User: The target is the DUF1249 domain-containing protein from Zoogloea, and the binder is an 87-residue minibinder.

Target: MKPGEKVLSLEANQAWAKRIYKKLLVVVPDLWEISEYGKSRVEGYGDLNLGVLVVAEGYRRIALSHYWKHDSGDMIPDPDMEIGVYREWEMAEALTYQDMYQYNDVYSGPDGQADRRYYLHCNAFLEKWLEALAEQGHLLRKEK

Starting design: MSEEEKEEVKEEMLEAMKKILKRNGFSEEEIEELMKELEEKIEGMSPNEAFNAILSFDARSLREKGLNMFEIPRMERALRQALARLR

Predicted starting complex, target first:
């Protein structure tokens, strides 16, 4: 690691990712054991969908989403977020955000680097959204 | 498609892994050893199987060195780009 080069930025991002991971586990405590899909329904709120998109040792890419049906018959994300989750680091981060109006890919910069604006906005939204989901009573567990 | 094209894609994936290791401070000796292990592990695998194996290997290797976990999405993107060439 180069001394001083974005050290504060990296440390702050890692601390943020750890907070997001903890909040994600409140909603999805069986994150590492759900094999493919999950759904949480809470009366008065939109259904929460979980998809497991990529599985690797100590890493998953998952999707959390709300969808509603447009009069055209199309299913509309509101939103659909892909999240990178890192088991041994105990971290999670937003990878993409999609709704009716936009699609943001955090790692869309040169050489796959994070776009700073997307990184900040998507992770800020994800953190607040997870807090809201937990407050609403959403819970995704592996069924047994 | 062809067996030759499949091997070329797997080789591109290995090069992406090597770049990640270099960027994260692994020595040339460490890289040679890890790449040899990885090449042996993916021998006979399809490109899709190799994708999962390389990504899992990358996450473990980076964790063992205490290096930046944000490299994992960059690796995933590079591996997906290599796979897209098999269309």
């Amino acid at each position: 690691m180069k001394p001083g080069e974005k050290v504060l930025s990296l440390e702050a991002n890692q601390a943020w990712a750890k907070r997001i991971y903890k909040k994600l586990l409140v909603v999805v405590p069986d994150l590492w054991e759900i094999s493919e899909y999950g759904k949480s329904r809470v009366e008065g709120y939109g259904d929460l969908n979980l998809g497991v998109l990529v599985v690797a040792e100590g890493y998953r890419r998952i999707a959390l989403s709300h969808y509603w049906k447009h009069d055209s018959g199309d299913m509309i994300p509101d939103p659909d977020m892909e999240i990178g989750v890192y088991r041994e680091w105990e971290m999670a981060e937003a990878l993409t955000y999609q709704d009716m109006y936009q699609y943001n890919d955090v790692y869309s910069g040169p050489d796959g680097q994070a776009d700073r604006r997307y990184y900040l906005h998507c992770n800020a939204f994800l953190e607040k959204w997870l807090e809201a989901l937990a407050e609403q009573g959403h819970l995704l567990r592996k069924e047994k | 498609m062809s067996e030759e094209e499949k091997e070329e894609v797997k080789e591109e994936m290995l090069e992406a892994m090597k770049k990640i290791l270099k960027r994260n401070g692994f020595s040339e000796e460490e890289i040679e050893e890890l790449m040899k292990e990885l090449e042996e592990k993916i021998e006979g695998m399809s490109p899709n199987e190799a994708f999962n194996a390389i990504l899992s290997f990358d996450a473990r290797s980076l964790r063992e060195k205490g290096l930046n976990m944000f490299e994992i999405p960059r690796m995933e993107r590079a591996l997906r780009q290599a796979l897209a060439r098999l269309r």

Both the structures and the outcomes discussed here are computed, not measured in a laboratory. The first mutant carries two neighbouring substitutions in the binder's helix 4, P73K and R74E. How does it compare with the starting design?

Advisor: The P73K and R74E mutant comes out behind in the prediction, so the starting design remains the current lead. Before the change, the binder's Pro73 sits against the target's Leu95 and Tyr107, while its Arg74 forms a salt bridge with the target's Asp111, hydrogen-bonds to that residue's backbone and rests on Gly112. The mutant's binding pose isn't predicted with confidence, so no replacement contacts can be read. A likely reason is charge: R74E puts an acid where a base had faced Asp111. P73K also places a charge beside Leu95, and the pair can't be separated.

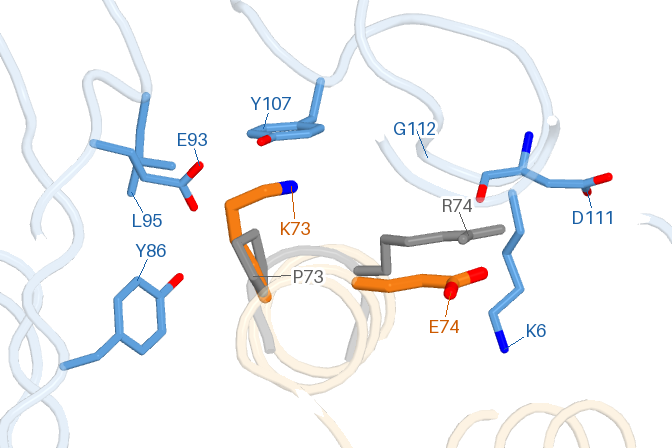
Close-up of P73K and R74E, with the old side chains in gray, the new ones in orange and target residues, including Leu95, Tyr107, Asp111 and Gly112, in blue. These views use one predicted model apiece and draw its polar contacts as dashes; the description keeps to bonds found in a majority of the models.

User: Staying on helix 4, what about E76R together with R80K, again made on the starting design?

Advisor: In the prediction, the E76R and R80K mutant comes out behind, and the lead doesn't change. The binder's Glu76 begins with a hydrogen bond to the target's Tyr59 and a salt bridge to its Arg61. Arg80, one of the binder's own residues, has only a marginal contact with the target's Val54. Neither new side chain has a reliably modelled position. E76R probably matters through charge, since it sets Arg against the target's Arg61 and turns attraction into repulsion. R80K keeps its positive charge, but its separate effect is unknown.

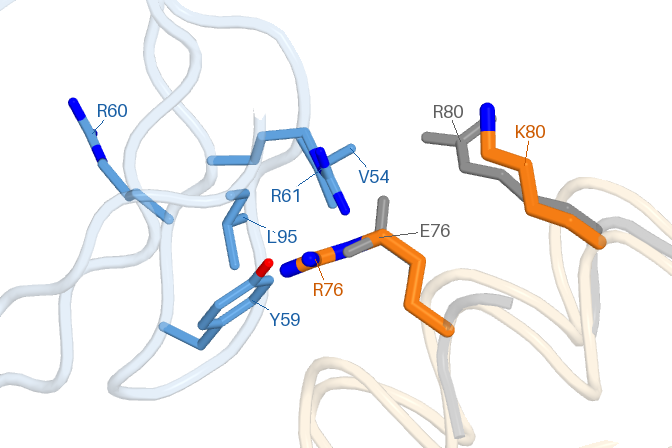
Close-up of E76R and R80K, laid onto the earlier design's pose, near the target's Val54, Tyr59, Arg61 and Leu95.

User: Suppose Glu76 becomes an aromatic residue instead, with E76Y as the only substitution?

Advisor: E76Y also comes out behind in the prediction, and the starting design stays in front. This single change isolates the position: the binder loses the acid that pairs with the target's Arg61 and hydrogen-bonds to its Tyr59. Tyr is polar and could in principle form a hydrogen bond, but it carries no negative charge to balance Arg61, which may be why it falls short. The model isn't sure enough of the new pose to show what Tyr76 touches.

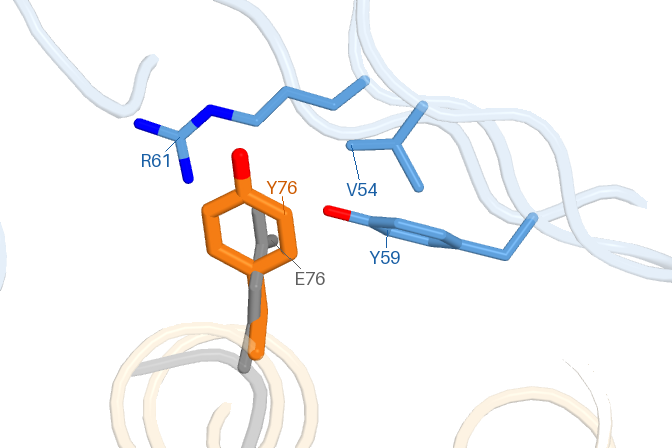
Close-up of E76Y beside the target's Val54, Tyr59 and Arg61.

User: The next mutant places two acids in the binder: F51E in helix 3 and M69E in the loop before helix 4. Where does it land?

Advisor: The F51E and M69E mutant lands behind the current lead in the prediction, so neither substitution is kept. Phe51 has little to lose, with just a slight contact with the target's Val54. Met69 is more involved, lying against the target's Tyr86, Trp89 and Met91. That is a largely nonpolar, aromatic surface, and a charged Glu would be expected to suit it poorly. The mutant's interface isn't settled in the model, however, and the trial doesn't show how much each substitution contributes.

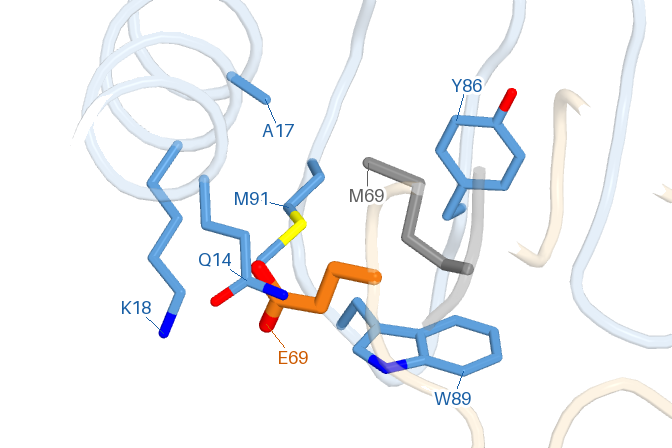
Close-up of M69E, laid onto the earlier design's pose, near the target's Tyr86, Trp89 and Met91.

User: What does I72E do, as a single substitution near the start of helix 4?

Advisor: I72E comes out behind in the prediction, leaving the starting design as the lead. The binder's Ile72 is in contact with three aromatic residues of the target, Tyr59, Tyr86 and Trp89. Replacing it with Glu trades a nonpolar side chain for a charged one, and the resulting pose can't be trusted in detail. The simplest inference is that burying a charge among these rings costs more than it returns. Since nothing else changes, the result can be assigned to this position.

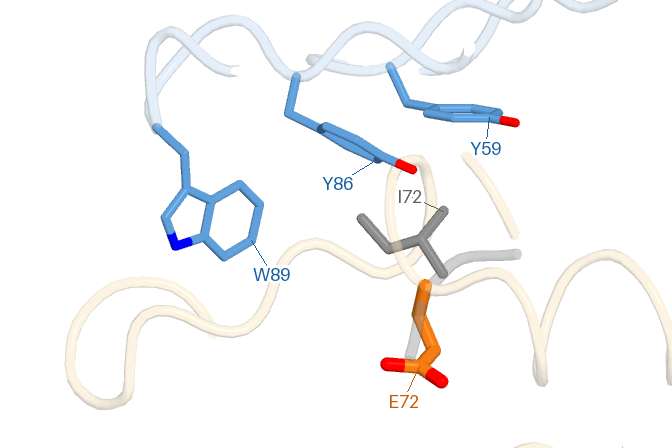
Close-up of I72E, laid onto the earlier design's pose, with the target's Tyr59, Tyr86 and Trp89.

User: Now S56N in helix 3 is paired with F70V in the loop. Both are fairly conservative. Does the mutant hold up?

Advisor: The S56N and F70V mutant comes out behind the lead in the prediction, and both substitutions are dropped. In the starting design, the side chain of the binder's Ser56 hydrogen-bonds to the backbone of the target's Glu57, and the residue also touches Ala56. The binder's Phe70 covers a broader patch made of the target's Leu10, Asn13, Gln14 and Glu93. F70V removes an aromatic ring and leaves a smaller side chain, so lost coverage is a plausible cause. S56N may contribute too. No confident contacts are available for either new residue.

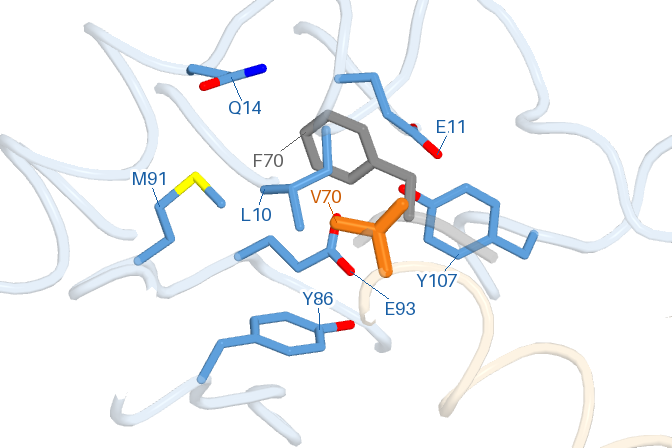
Close-up of F70V near the target's Leu10, Gln14, Glu93 and Tyr107.

User: What happens when the charge at position 63 of helix 3 is reversed by R63E?

Advisor: R63E comes out behind in the prediction, and the lead is unchanged. The binder's Arg63 lies against the target's Glu88 and Trp89. Substituting Glu brings a negative charge towards Glu88, which is also negative, so repulsion is the likely problem. The model gives no dependable position for the new side chain. This mutant argues against an acid here, but it doesn't establish that Arg is the best choice.

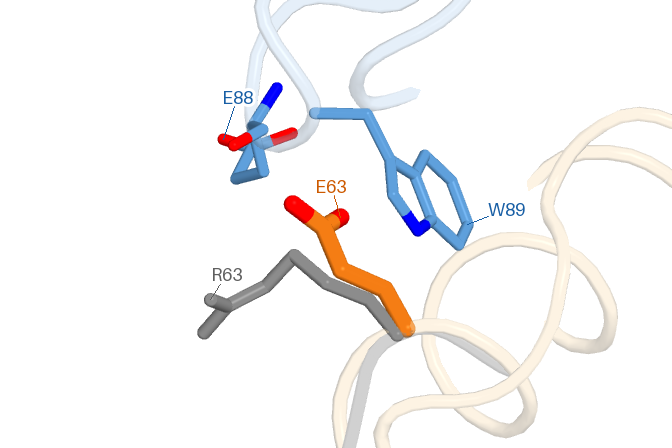
Close-up of R63E, laid onto the earlier design's pose, with the target's Glu88 and Trp89.

User: Back to position 76, this time with the largest aromatic side chain, E76W. How does that fare?

Advisor: In the prediction, E76W comes out behind as well, and Glu76 stays in the lead. The starting contacts are those already described: a hydrogen bond to the target's Tyr59 and a salt bridge to its Arg61. Trp offers a large surface but no negative charge, so it can't replace the salt bridge. That explanation is consistent with all the position 76 mutants so far, although the uncertain pose means it remains an inference.

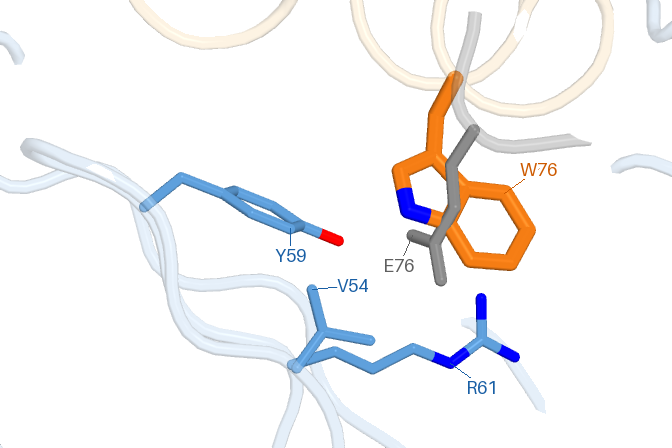
Close-up of E76W beside the target's Val54, Tyr59 and Arg61.

User: The next mutant returns to helix 3 with A59I and R63Y together. What does the prediction say?

Advisor: The A59I and R63Y mutant comes out far ahead in the prediction and becomes the current lead. The binder's Ala59 had only a light contact with the target's Glu57 and Trp89, whereas Ile59 settles against Tyr59 and Trp89. Tyr63 still touches Glu88 and Trp89, as Arg63 did. Elsewhere, the backbone of the binder's Leu67 gains a hydrogen bond to Trp89, and Phe70 gains Tyr119 but loses Glu93. There are other losses: Ser56 no longer touches Ala56, and the salt bridge between the binder's Arg60 and the target's Glu57 disappears. More nonpolar and aromatic surface around Trp89 may outweigh them, but the two substitutions share the credit.

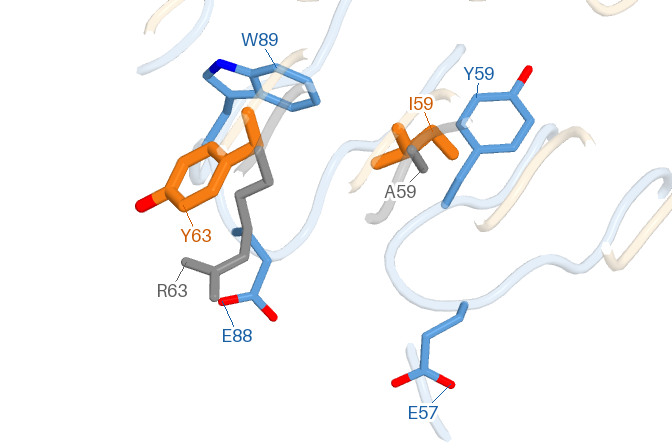
Close-up of A59I and R63Y with the target's Glu57, Tyr59, Glu88 and Trp89.

User: Working from that new lead, what is the effect of L55Y in helix 3 combined with E76Q in helix 4?

Advisor: The L55Y and E76Q mutant comes out far behind in the prediction, so the lead keeps Leu55 and Glu76. Leu55 of the binder rests on the target's Ala56 and Tyr59, and Glu76 still bonds to Tyr59 and Arg61. E76Q is close in size to Glu but has no charge, which would remove the salt bridge. L55Y brings in a bulkier, more polar side chain. Either could be responsible, and the mutant's pose is too uncertain to divide the blame.

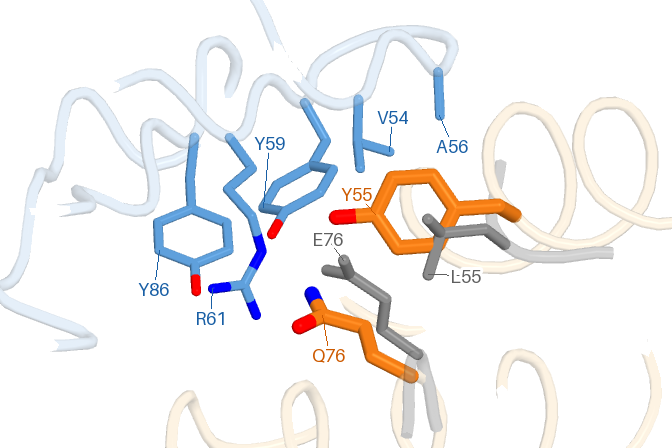
Close-up of L55Y and E76Q, laid onto the earlier design's pose, with the target's Ala56, Tyr59 and Arg61.

User: D58S is also in helix 3, but Asp58 has no steady contact with the target. Does the substitution matter?

Advisor: It does: D58S comes out ahead in the prediction and is carried forward in the new lead. Ser58 has no steady target contact either, so the interface contacts don't explain the gain. The substitution removes a negative charge from the binder, but how that might help isn't visible here. The result shows that a position outside the direct interface can still shift the prediction.

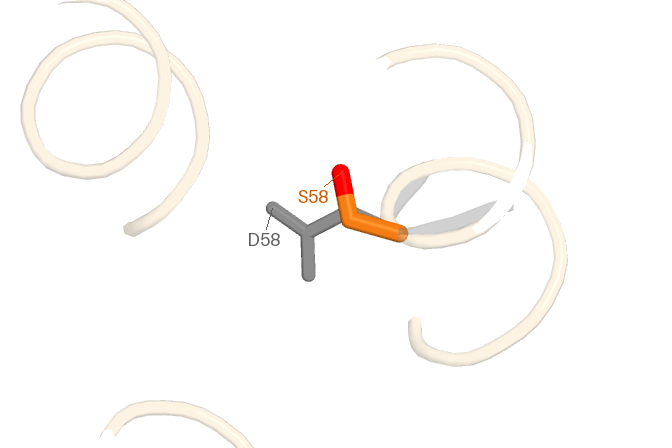
Close-up of D58S, with no target residue close enough to be drawn.

User: With Ser58 in place, position 55 is tested alone by L55H. What changes?

Advisor: L55H comes out far behind in the prediction, and Leu55 is retained. Here the new side chain does have a readable position: His55 touches the target's Ala56 and Tyr59, just as Leu55 did. Contact alone therefore isn't enough. His is more polar than Leu, which may suit this surface less well. The binder's Ile72 also loses its contact with Tyr59, though that one loss needn't account for such a large drop.

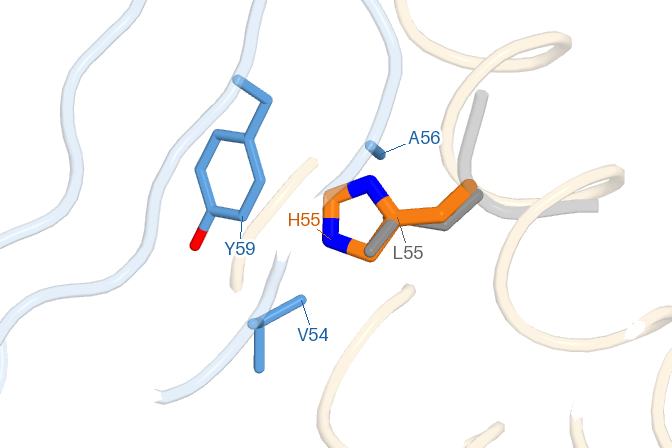
Close-up of L55H with the target's Val54, Ala56 and Tyr59.

User: On helix 4, P73A is now joined by R77E. How does this mutant compare?

Advisor: The P73A and R77E mutant comes out far behind in the prediction, and the lead is unchanged. The binder's Pro73 sits on the target's Leu95 and Tyr107. Its Arg77 makes a salt bridge with Asp105, while the Arg side chain hydrogen-bonds to the backbone of Tyr107. R77E would set one acid against another at Asp105, a probable source of trouble. P73A also reduces the nonpolar side chain, and its share can't be isolated. The new pose isn't well defined.

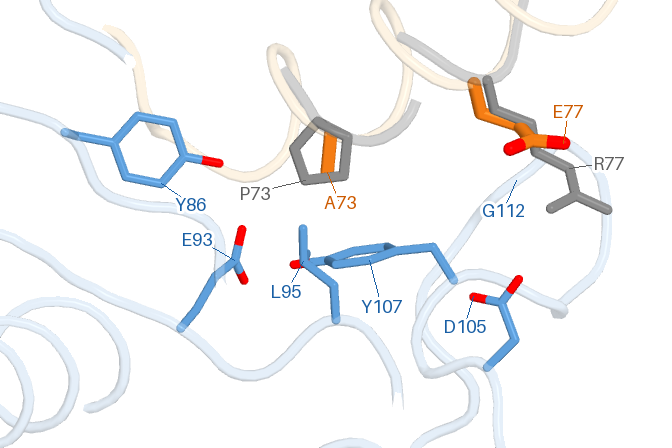
Close-up of P73A and R77E near the target's Leu95, Asp105 and Tyr107.

User: What about K18R in helix 1, a swap of one positive residue for another?

Advisor: K18R comes out level with the current lead in the prediction, so Lys18 stays. Neither Lys18 nor Arg18 has a steady contact with the target, and the charge is the same. With so little altered at the interface, a neutral result is unsurprising.

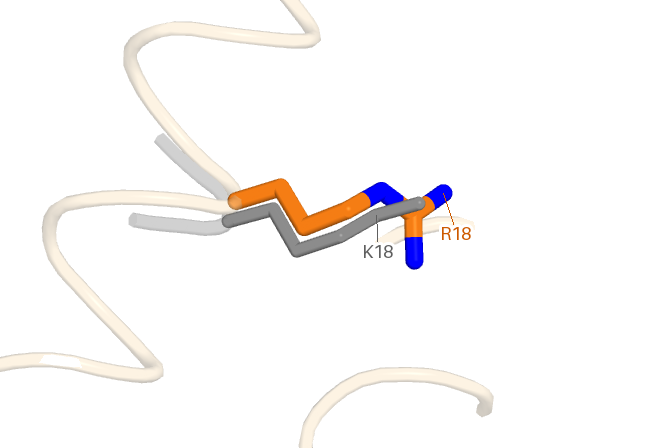
Close-up of K18R, with no target residue close enough to be drawn.

User: Position 63 comes up again, now as Y63W, together with E71D in helix 4. Where does that leave the design?

Advisor: The Y63W and E71D mutant comes out ahead in the prediction and becomes the lead. Trp63 keeps the same target partners as Tyr63, Glu88 and Trp89, but offers a larger aromatic surface, which may help beside Trp89. Position 71 has no steady target contact before or after, and E71D preserves the negative charge. Around them, the binder's Ile59 gains Tyr86, and Phe70 gains Gln14 and Glu93, while Ile72 loses Tyr59. Because the substitutions come together, the gain can't be given to Trp63 alone.

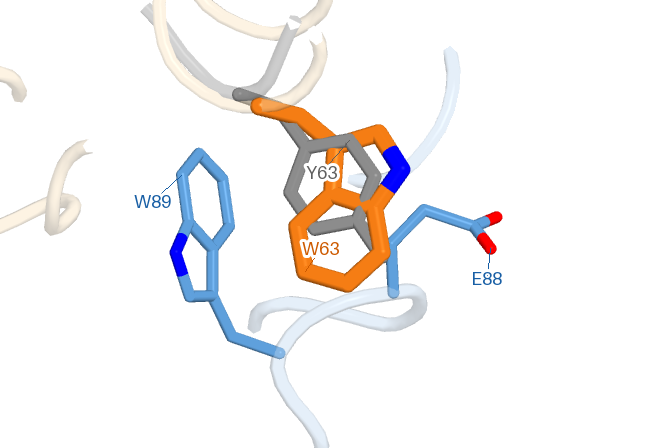
Close-up of Y63W with the target's Glu88 and Trp89.

User: If Ile59 now touches Tyr59, Tyr86 and Trp89 on the target, how does an aromatic residue do there, as in I59F?

Advisor: I59F comes out far behind in the prediction, and Ile59 remains in the lead. Phe is also nonpolar, so polarity isn't the issue. Its bulkier, flat ring may not fit the space that Ile fills among those three aromatic residues. The model doesn't place Phe59 confidently, so a poor fit is an inference rather than something seen directly.

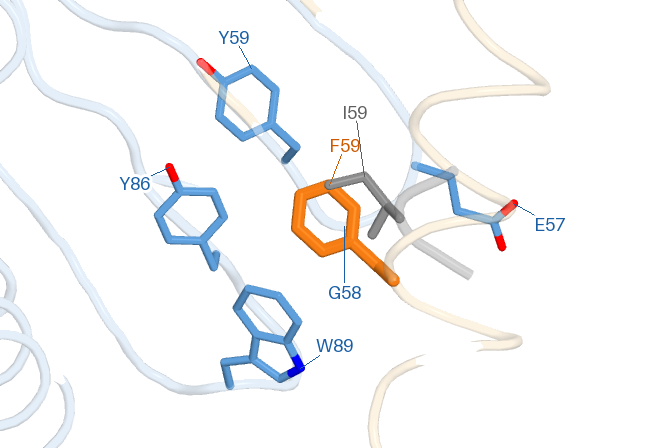
Close-up of I59F with the target's Tyr59, Tyr86 and Trp89.

User: The next mutant pairs L55K with F70Y. What is the outcome?

Advisor: The L55K and F70Y mutant comes out far behind in the prediction, and neither substitution is adopted. L55K swaps a nonpolar side chain for a charged one against the target's Ala56 and Tyr59, a probable mismatch. F70Y keeps the ring but adds a polar hydroxyl group where Phe70 meets the target's Leu10, Asn13, Gln14 and Glu93. The pose is unreliable, and the separate cost of F70Y remains open.

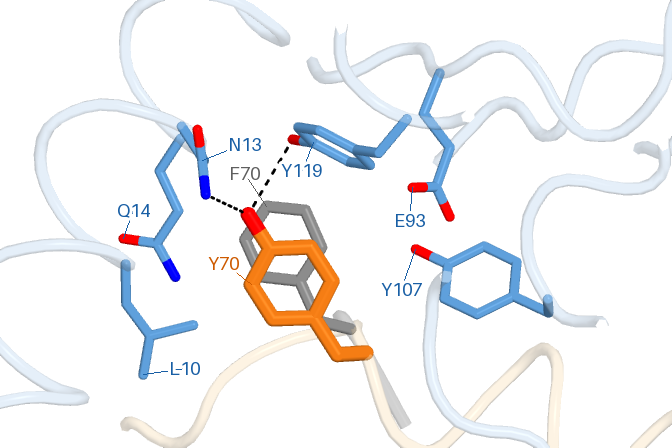
Close-up of F70Y near the target's Leu10, Asn13, Gln14 and Glu93.

User: And S56W, a single substitution in helix 3?

Advisor: S56W comes out far behind in the prediction, so Ser56 stays. The small Ser side chain touches the target's Glu57 and hydrogen-bonds to its backbone. Trp is much larger and may not fit so close to the target, though its modelled position is too uncertain to confirm a clash.

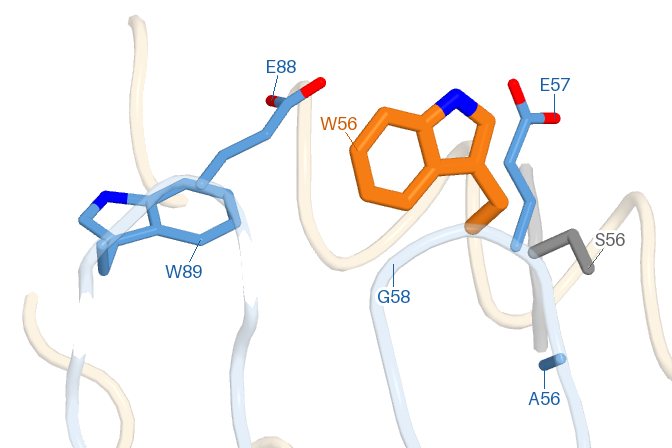
Close-up of S56W with the target's Ala56, Glu57, Glu88 and Trp89.

User: Which design is the overall best, and what does it look like?

Advisor: It is the Y63W and E71D mutant, which also carries A59I and D58S from earlier. Relative to the start, its substitutions are D58S, A59I, R63W and E71D. It comes out far ahead of the starting design in the prediction, with a confidently modelled interface.

Final design: MSEEEKEEVKEEMLEAMKKILKRNGFSEEEIEELMKELEEKIEGMSPNEAFNAILSFSIRSLWEKGLNMFDIPRMERALRQALARLR

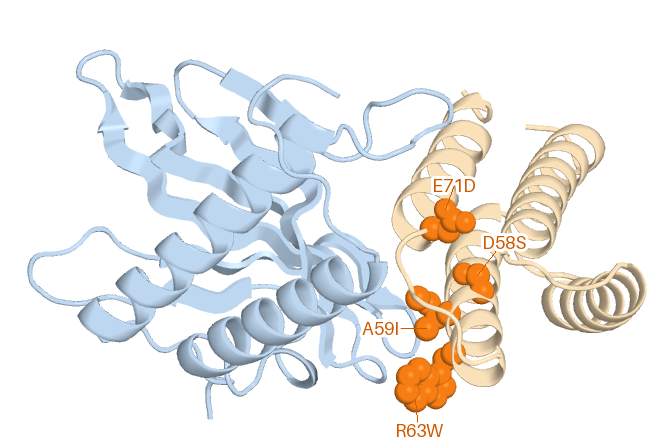
The whole final complex, with the target in pale blue, the binder in pale orange and the side chains that differ from the start as orange spheres.

User: What, then, does this target want from a binder?

Advisor: The predictions favor a nonpolar centre with well-matched charges around it. The target's Tyr59, Tyr86 and Trp89 form the core of the site. Opposite them, the binder does best with Ile at 59 and 72 and Leu at 55. Glu at 72 and His at 55 each come out behind on their own, as does Phe at 59, so both polarity and shape seem to matter. Met69 appears to belong to the same nonpolar group, though its only test was paired.

At position 63, beside Glu88 and Trp89, the predictions favor a large aromatic residue and disfavor Glu. Tyr and Trp each arrived with a partner substitution, so that preference is likely rather than proven.

Around this centre, charge should complement the target. Glu76 suits Arg61, and Tyr and Trp each fail to replace it in the prediction. Arg77 faces Asp105, while Arg23 forms a salt bridge with Asp111. Arg74 first pairs with Asp111 too, but in the final model it rests on Gly112 and Gln113. Acids at 74 and 77 were tried only in pairs, so the warning against them is sensible but less certain.

Position 56 favors a small side chain that can hydrogen-bond to Glu57's backbone; Trp there is strongly disfavored. Phe70 and Pro73 are best kept, although their substitutions were never tested alone. Finally, D58S is a reminder to look beyond direct contacts: it improves the prediction without touching the target, for reasons the contacts don't reveal.